# Nanobody mutations at a thioesterase interface

The target is a thioesterase from Gammaproteobacteria.

Target sequence: MKTTRHHERFPDLEQLRELPVQLDYVIPPEWEDRNGHVNVQFYLALFELGGWKVLEEAGVDEDWFRRHAYSFFDLEHHLHYLAEIRVGERVTTYNRVVGRSAKRFHGMYYIVNKTRGRLAGTLEYISNGVDMNLRRTAPMPDELSRALDRLHAAHQRLSWAPQLCGLMAS

Starting nanobody, numbered sequentially along the chain: EVQLQESGGGLVQAGGSLRLSCAASGSIGFHHLLGWYRQAPGKQREVVAVITYGGTTAYVDSVKGRFTISRDNAKNTVYLQMNSLKPEDTAVYYCNVENTSNGGKSEWGKGTLVTVSS

Predicted structure:
């Protein structure tokens, strides 16, 4: 049974820097809510921009997905909103591969407000692989599954464990 | 390197509609934010709408409810549907790819002129 206090279990910024940076971006004005803060829906935008970048090192980018008619559709998100982000502030993001099955990818995405030196959010996710021609779930092509297995092996060697909600499985 | 080719601009009467298209080619990744910007005569270039690979959008307030950005990931093409056009929408519209992994460096299309007559 997992019992976790959110703030005591999140990685610190030094630990997160052990992962490659996925996104490094200054928040633009169009993401502003009425109070000059980033609208919470744009935490998902940060994930969409940086969440799959982890695959690009293995040659799996938008062109790869287009050529193979394959994509991921997210099934589950578990979000923590830990600190606000304002327009004009810099964010960096990190993605930890937790595991995968034949057709599902499980990970933890971290959003850091670099301007303020704070972990701003976390997003645990399950993404489902989809054949885009048939519009149905499908196993990962071998190239993709091998890329994820290499990333997972590398991420398992980190000295810290991801804080998982305990409700997701690939 | 990313290359962008816009189409669909033209002359339209106020209240009318246009659809802009931008075909993107080259090395596009998930961290690239696609979008439309516009520059009216004598004004600075401004964002109109942006879209992520997963379909999250943002708009400048002046076009909300009238303009819709969309993308076709299979064709690597982004669209701007412009409805209820007003004379103040007259501008050169530019397709943009912003690299969010390196501080937001952008690549730009050549632009397409939209003229809205009263």
């Amino acid at each position: 049974m997992k019992t976790t206090r959110h703030h005591e279990r999140f990685p610190d910024l030094e630990q997160l820097r052990e992962l490659p940076v996925q996104l490094d971006y200054v928040i633009p004005p169009e993401w502003e809510d009425r109070n000059g803060h980033v609208n919470v829906q744009f935490y998902l935008a940060l994930f969409e921009l940086g969440g799959w970048k982890v695959l690009e090192e293995a040659g799996v980018d938008e062109d790869w997905f287009r050529r193979h008619a394959y994509s991921f559709f997210d099934l589950e998100h578990h979000l923590h909103y830990l600190a606000e982000i304002r327009v004009g502030e810099r964010v960096t993001t990190y993605n930890r591969v937790v595991g995968r099955s034949a057709k599902r990818f499980h990970g933890m995405y971290y959003i850091v407000n670099k301007t303020r030196g704070r972990l701003a959010g976390t997003l645990e996710y399950i993404s489902n692989g989809v054949d885009m021609n048939l519009r149905r779930t499908a196993p990962m092509p071998d190239e993709l599954s091998r890329a994820l297995d290499r990333l997972h092996a590398a991420h398992q060697r980190l000295s810290w464990a991801p804080q998982l909600c305990g409700l997701m499985a690939s | 390197e990313v290359q962008l080719q816009e189409s669909g601009g033209g002359l339209v009467q106020a209240g009318g509609s246009l659809r802009l298209s931008c075909a993107a080619s080259g090395s596009i990744g998930f961290h690239h934010l696609l979008g439309w910007y516009r520059q009216a005569p004598g004004k600075q270039r401004e964002v109109v709408a942006v879209i992520t690979y997963g379909g999250t959008t943002a708009y400048v307030d002046s076009v909300k409810g009238r303009f819709t950005i969309s993308r076709d990931n299979a064709k690597n093409t982004v669209y701007l549907q412009m409805n209820s056009l007003k004379p103040e929408d007259t501008a050169v519209y530019y397709c943009n790819v912003e690299n969010t992994s390196n501080g937001g460096k952008s690549e730009w299309g050549k632009g397409t002129l939209v003229t809205v007559s009263s």

All structures and binding outcomes here are computer predictions, not measurements.

## 1. Thr100 to Val

After Thr100 is mutated to Val, the binder is predicted to bind more loosely than the reference (the best design so far, initially the starting nanobody). This CDR3 residue keeps its contacts with target Tyr25 and Leu49 and adds Leu23, but its backbone hydrogen bond to target Asp24 disappears. That loss may outweigh the extra nonpolar contact.

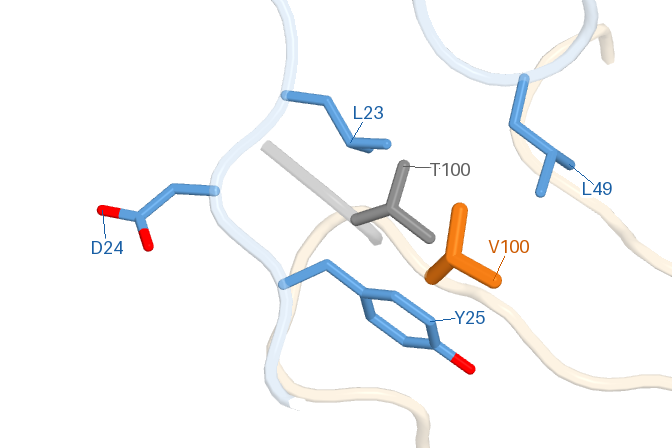
Thr100 to Val beside target Leu23, Asp24, Tyr25 and Leu49, with the old side chain gray, the new one orange and target residues blue. Dashes in these pictures mark polar contacts in a single prediction; a bond that most other predictions lack is treated as absent in the text.

## 2. Gly54 to Arg

According to the structural model, Gly54 to Arg in CDR2 increases binding. Glycine only grazes target Glu48, whereas arginine lies against target Glu48 and Trp52 and forms a salt bridge with Asp74. A long, positive side chain plausibly suits this acidic patch, although binder Thr56 loses contact with target Phe42 and Ala45. This candidate becomes the reference.

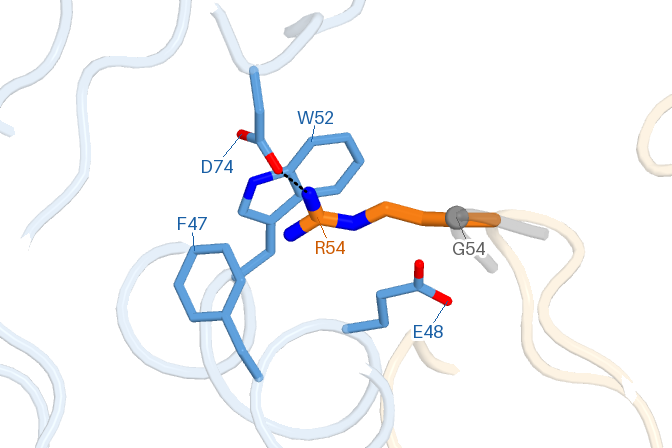
Gly54 to Arg with target Phe47, Glu48, Trp52 and Asp74.

## 3. Phe30 to Leu

Modeled next is Phe30 to Leu in CDR1, which appears to impair binding severely. In the reference, phenylalanine rests against target Trp52, Glu56, Asp61, Glu62 and Phe65. With leucine, the model finds no reliable placement for the binder, suggesting that this site needs the broad aromatic ring.

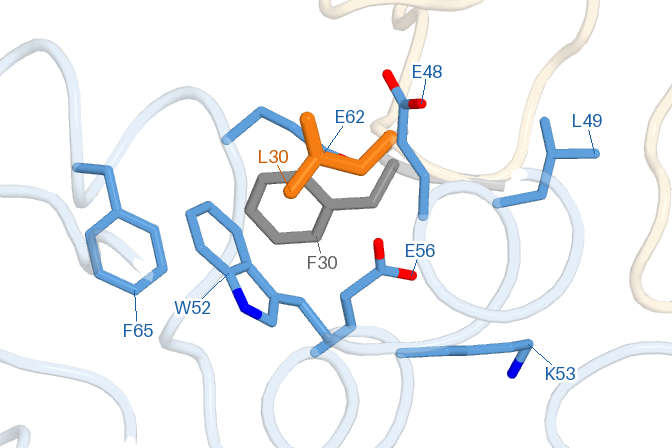
Phe30 to Leu near target Trp52, Glu56, Glu62 and Phe65.

## 4. Arg54 to Leu and Thr100 to Val

With Arg54 changed to Leu and Thr100 to Val, the binder is expected to bind much more loosely. Leucine still touches target Glu48 but gives up Trp52 and the Asp74 salt bridge, and CDR1 loses backbone hydrogen bonds to target Leu49 and Glu56. Val100 retains the bond to target Asp24 this time, so valine does not inevitably break it. Either mutation could contribute to the decline.

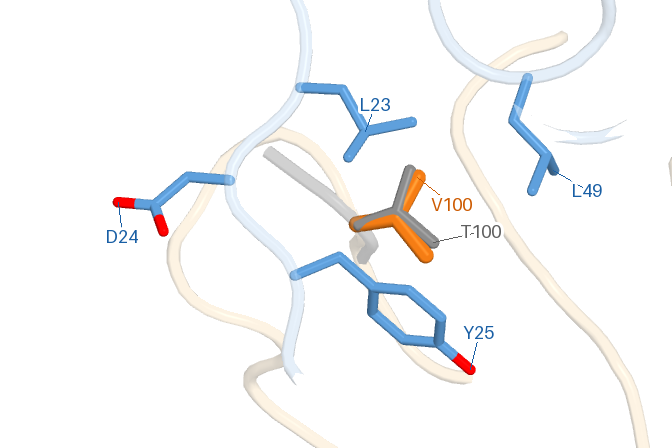
Thr100 to Val with target Leu23, Asp24, Tyr25 and Leu49.

## 5. His31 to Arg

The model indicates that His31 to Arg in CDR1 sharply decreases binding. Histidine hydrogen-bonds to target Glu56 and, through its backbone, to Leu49. Arginine loses both bonds and touches target Trp52 in a shifted pose. Its charge also lies near target Lys53, where repulsion may add to the cost.

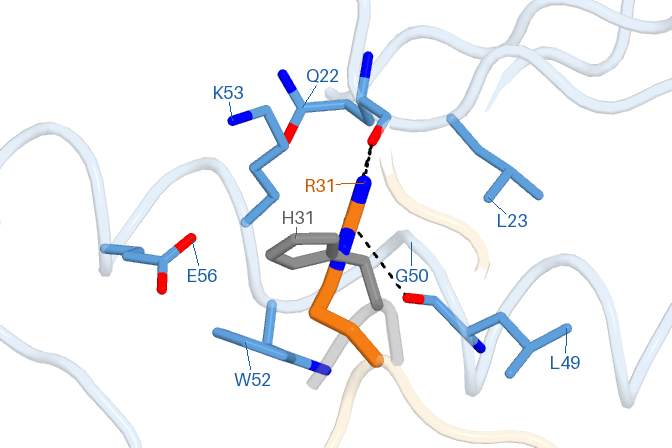
His31 to Arg near target Leu49, Trp52, Lys53 and Glu56.

## 6. Leu33 to Ile and Gly103 to Pro

This candidate pairs Leu33 to Ile with Gly103 to Pro, and its modeled binding is far weaker. In the reference, Leu33 in CDR1 touches target Leu49, and Gly103 in CDR3 shares a backbone hydrogen bond with target Asp24. The mutant has no dependable modeled position. Proline restricts the backbone and lacks an amide hydrogen, but its effect cannot be separated from that of isoleucine.

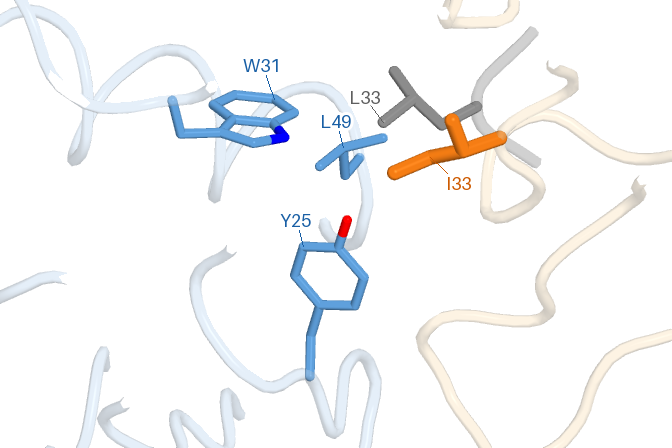
Leu33 to Ile with target Tyr25, Trp31 and Leu49.

## 7. Gly104 to Gln

After Gly104 is mutated to Gln in CDR3, the binder is predicted to bind more tightly. Glycine hardly reaches the target, while glutamine lies along target Tyr25 and Val26 and hydrogen-bonds to the Val26 backbone. Its amide seems well suited to this strand.

The pose also shifts: binder Leu33 meets target Trp31, and framework Tyr37 touches target Glu30 and hydrogen-bonds to Trp31. These gains apparently offset the loss of the CDR1 backbone bonds to target Leu49 and Glu56. This candidate becomes the reference.

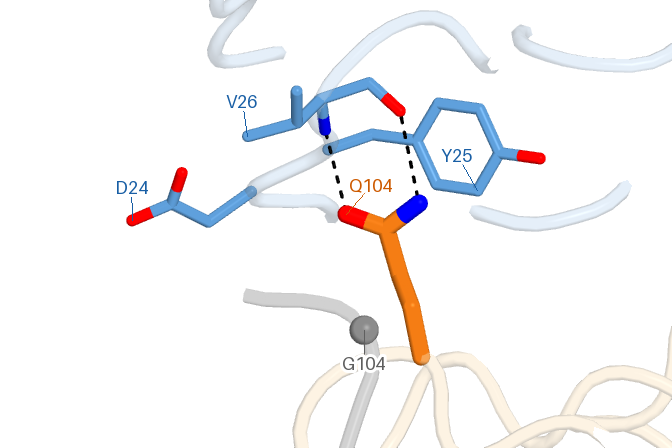
Gly104 to Gln with target Asp24, Tyr25 and Val26.

## 8. Thr56 to Val and Thr100 to Val

According to the model, Thr56 to Val together with Thr100 to Val increases binding. In CDR2, Val56 keeps target Leu44 and Glu48 and adds Ala45, while Val100 keeps target Leu23, Tyr25 and Leu49. Replacing hydroxyls with methyl groups may suit these largely nonpolar surfaces.

Unlike in candidate 1, Thr100 in this reference has no bond to target Asp24 to lose. Neither mutation can be credited alone, and both are carried into the new reference.

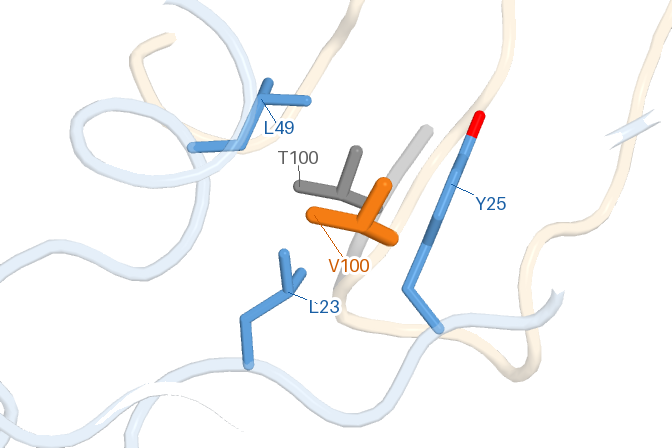
Thr100 to Val with target Leu23, Tyr25 and Leu49.

## 9. Tyr59 to Val

The mutation modeled here, Tyr59 to Val in CDR2, appears to leave binding essentially unaffected. Both residues hydrogen-bond to target Gln41 through their backbone, which probably explains why the ring is dispensable. The reference keeps tyrosine.

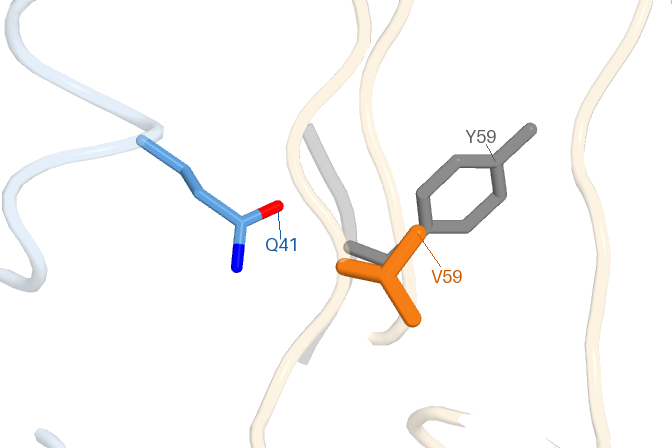
Tyr59 to Val with target Gln41.

## 10. Gln104 to Ile

Once Gln104 becomes Ile, the binder is expected to bind much more loosely. Isoleucine cannot make a side-chain hydrogen bond to target Val26 and holds no lasting target contact. The pose shifts, separating binder Phe30 from target Phe65 and binder Leu33 from target Trp31 and Leu49. New contacts elsewhere apparently fail to compensate.

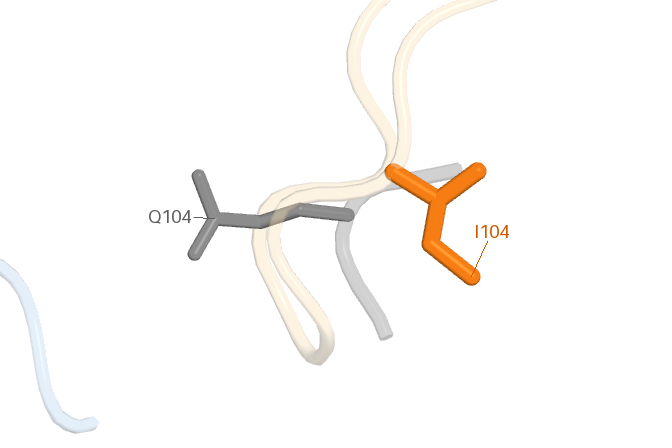
Gln104 to Ile, with the old binder overlaid on the new pose and no target residue near enough to draw.

## 11. Tyr53 to Trp

In the structural model, Tyr53 to Trp in CDR2 leaves binding about the same. Tyrosine only brushes target Glu62 and Arg66. The larger tryptophan rests against Arg66, which also gains a hydrogen bond from the backbone of binder Ile28. These additions seem to contribute little, and the reference is unchanged.

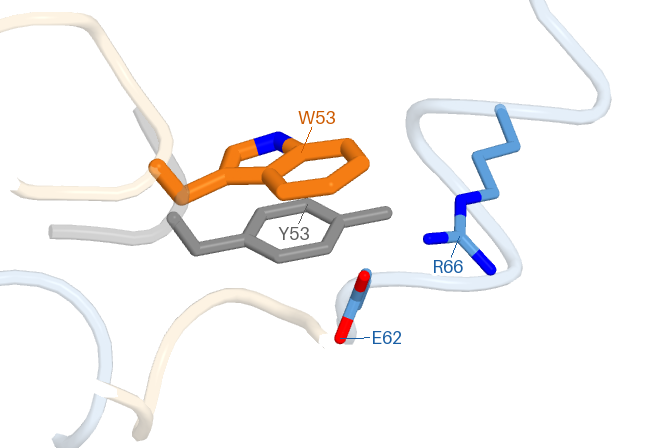
Tyr53 to Trp with target Glu62 and Arg66.

## 12. Arg54 to Ser

Modeling Arg54 to Ser suggests that binding is largely unaffected. In the current reference, arginine forms a salt bridge with target Glu48 and a hydrogen bond to the backbone of target Phe72. Serine instead hydrogen-bonds to Glu48 through both its hydroxyl and its backbone. Well-placed neutral donors can apparently substitute for the charge, though the reference retains arginine.

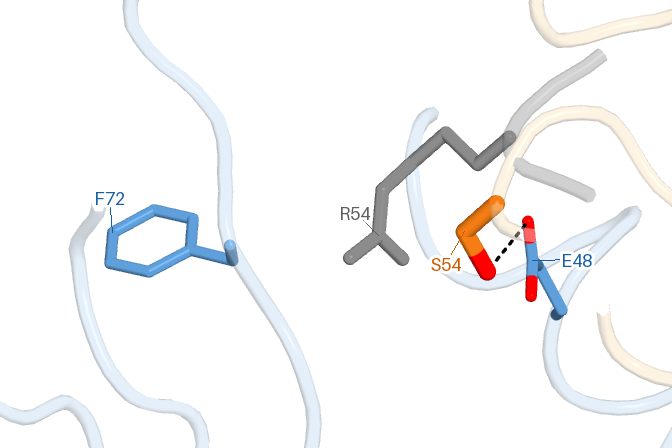
Arg54 to Ser with target Glu48 and Phe72.

## 13. Arg54 to Asn

After Arg54 is mutated to Asn, the binder is predicted to bind far more loosely. Asparagine only skims target Glu48, Trp52, Ser71 and Phe72, replacing neither of arginine's bonds, and binder Val56 loses target Ala45. The contrast with serine suggests that a polar group helps here only when its geometry allows bonding.

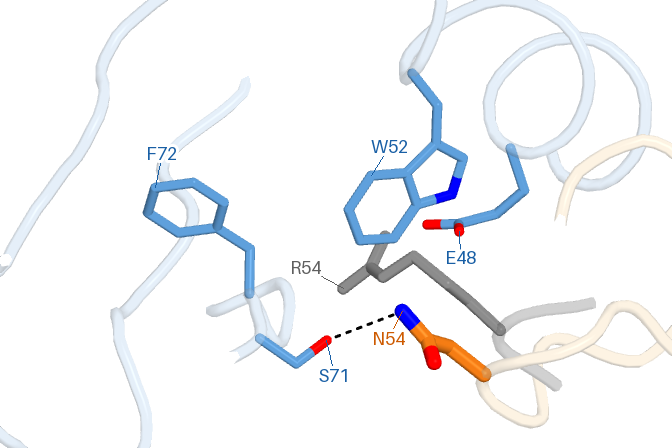
Arg54 to Asn with target Glu48, Trp52, Ser71 and Phe72.

## 14. Leu33 to Ile

According to the model, Leu33 to Ile on its own greatly decreases binding. Isoleucine keeps target Leu49 but trades Trp31 for Tyr25. As the pose shifts, binder Tyr37 loses target Glu30 and Trp31, and binder Phe30 loses target Phe65. Branching closer to the backbone may spoil the fit despite the unchanged size.

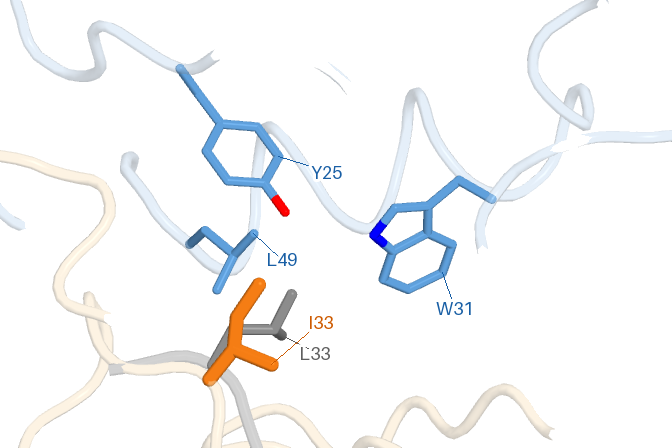
Leu33 to Ile with target Tyr25, Trp31 and Leu49.

## 15. Gln104 to Asp

The change modeled here is Gln104 to Asp, and it appears to impair binding severely. No convincing arrangement of the complex emerges. Aspartate is shorter than glutamine and lacks its side-chain donor, so it probably cannot reproduce the bond to target Val26. Its charge may also be unwelcome near target Asp24.

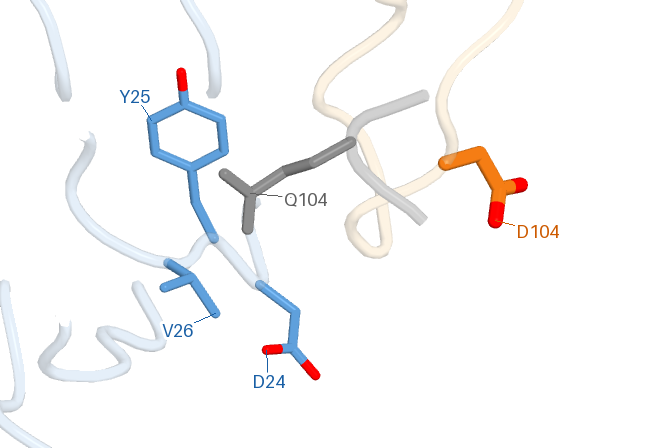
Gln104 to Asp with target Asp24, Tyr25 and Val26.

## 16. Leu33 to Met

With Leu33 changed to Met, the binder is expected to bind much more loosely. Methionine keeps target Trp31 and Leu49 and adds Tyr25, yet the pose shifts. Binder Tyr37 loses target Glu30 and Trp31, and binder Arg45 also parts from Glu30. As with isoleucine, the altered shape seems to displace the framework from the target.

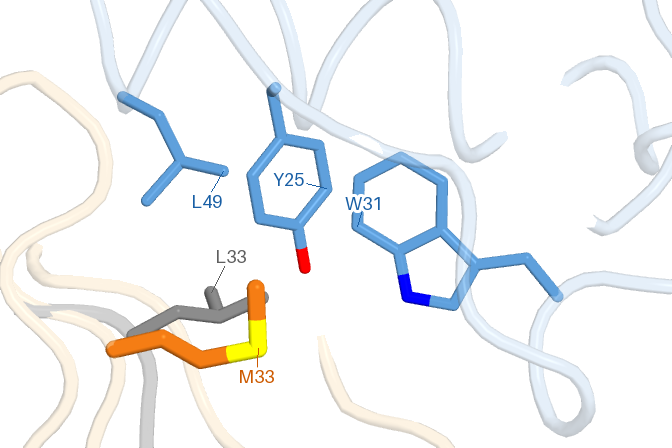
Leu33 to Met with target Tyr25, Trp31 and Leu49.

## 17. His32 to Lys and Val56 to Pro

The structural model indicates that His32 to Lys combined with Val56 to Pro decreases binding. Both residues at CDR1 position 32 make only marginal contact with target Leu49. Pro56 keeps target Glu48 but loses Leu44 and Ala45, and binder Val47 loses target Glu30. The reduced packing may outweigh new bonds from binder Arg54 to target Glu48 and Asp74, although neither mutation is isolated.

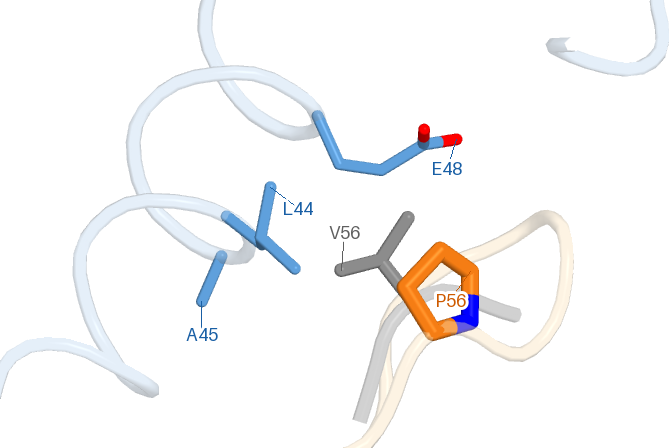
Val56 to Pro with target Leu44, Ala45 and Glu48.

## 18. Val50 to Lys and Tyr53 to His

Modeled together, Val50 to Lys and Tyr53 to His in CDR2 appear to impair binding greatly. Valine's nonpolar contact with target Phe42 gives way to a lysine contact with target Glu30, while His53 gains a hydrogen bond to target Glu62. The pose shifts, detaching binder Leu33 from target Trp31 and binder Tyr37 from target Glu30 and Trp31. Lysine may fit poorly beside Phe42, but the two effects remain unresolved.

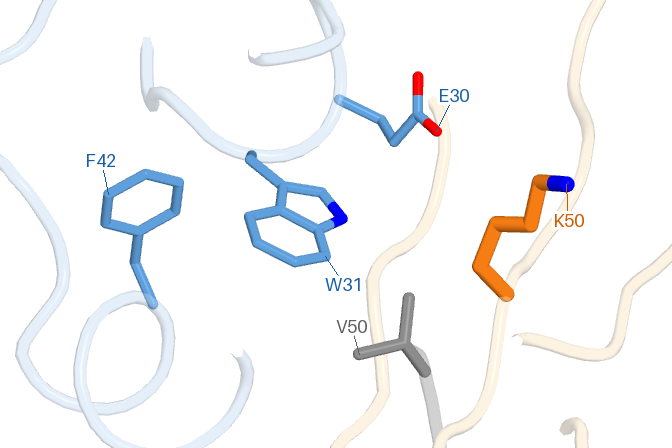
Val50 to Lys with target Glu30, Trp31 and Phe42.

## Final design

The best design is candidate 8, which carries Gly54 to Arg, Thr56 to Val, Thr100 to Val and Gly104 to Gln. Its interface is modeled with confidence, and its predicted binding is far stronger than that of the starting nanobody.

Final sequence: EVQLQESGGGLVQAGGSLRLSCAASGSIGFHHLLGWYRQAPGKQREVVAVITYRGVTAYVDSVKGRFTISRDNAKNTVYLQMNSLKPEDTAVYYCNVENVSNGQKSEWGKGTLVTVSS

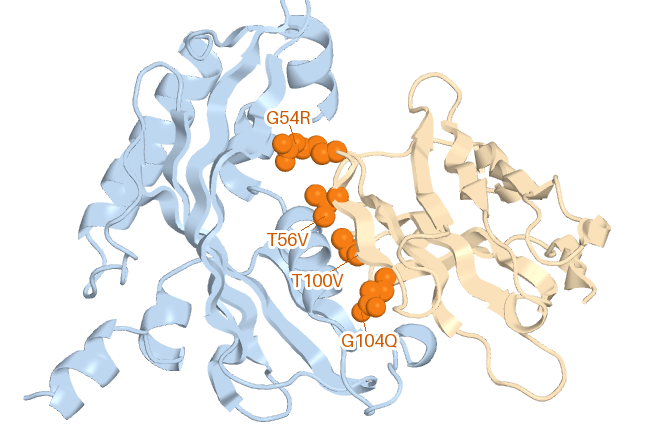
The final complex, with the target pale blue, the binder pale orange and side chains that differ from the start as orange spheres.

## What the predictions favor

In CDR1, the predictions favor aromatic Phe30 against target Glu62 and Phe65, hydrogen-bonding His31 at target Glu56, and Leu33 against target Trp31 and Leu49. Framework Tyr37, Arg45 and Val47 hold the patch around target Glu30, and the Tyr37 contacts repeatedly vanish in candidates predicted to bind much more weakly.

Binder position 54 needs a side chain that bonds to the acidic patch at target Glu48, as arginine or serine does. Position 104 favors glutamine, whose amide reaches the backbone of target Val26. Valines at 56 and 100 are favored as a pair once Gln104 is present, covering target Leu44 and Ala45 and target Leu23, Tyr25 and Leu49, respectively. Binder positions 53 and 59 tolerate tryptophan and valine, respectively, without predicted gain.

The predictions argue against leucine at binder position 30, arginine at 31, isoleucine or methionine at 33, asparagine at 54, and isoleucine or aspartate at 104. Leucine at 54, proline at 56 or 103, and lysine at 50 are suspect, but appear only alongside other mutations.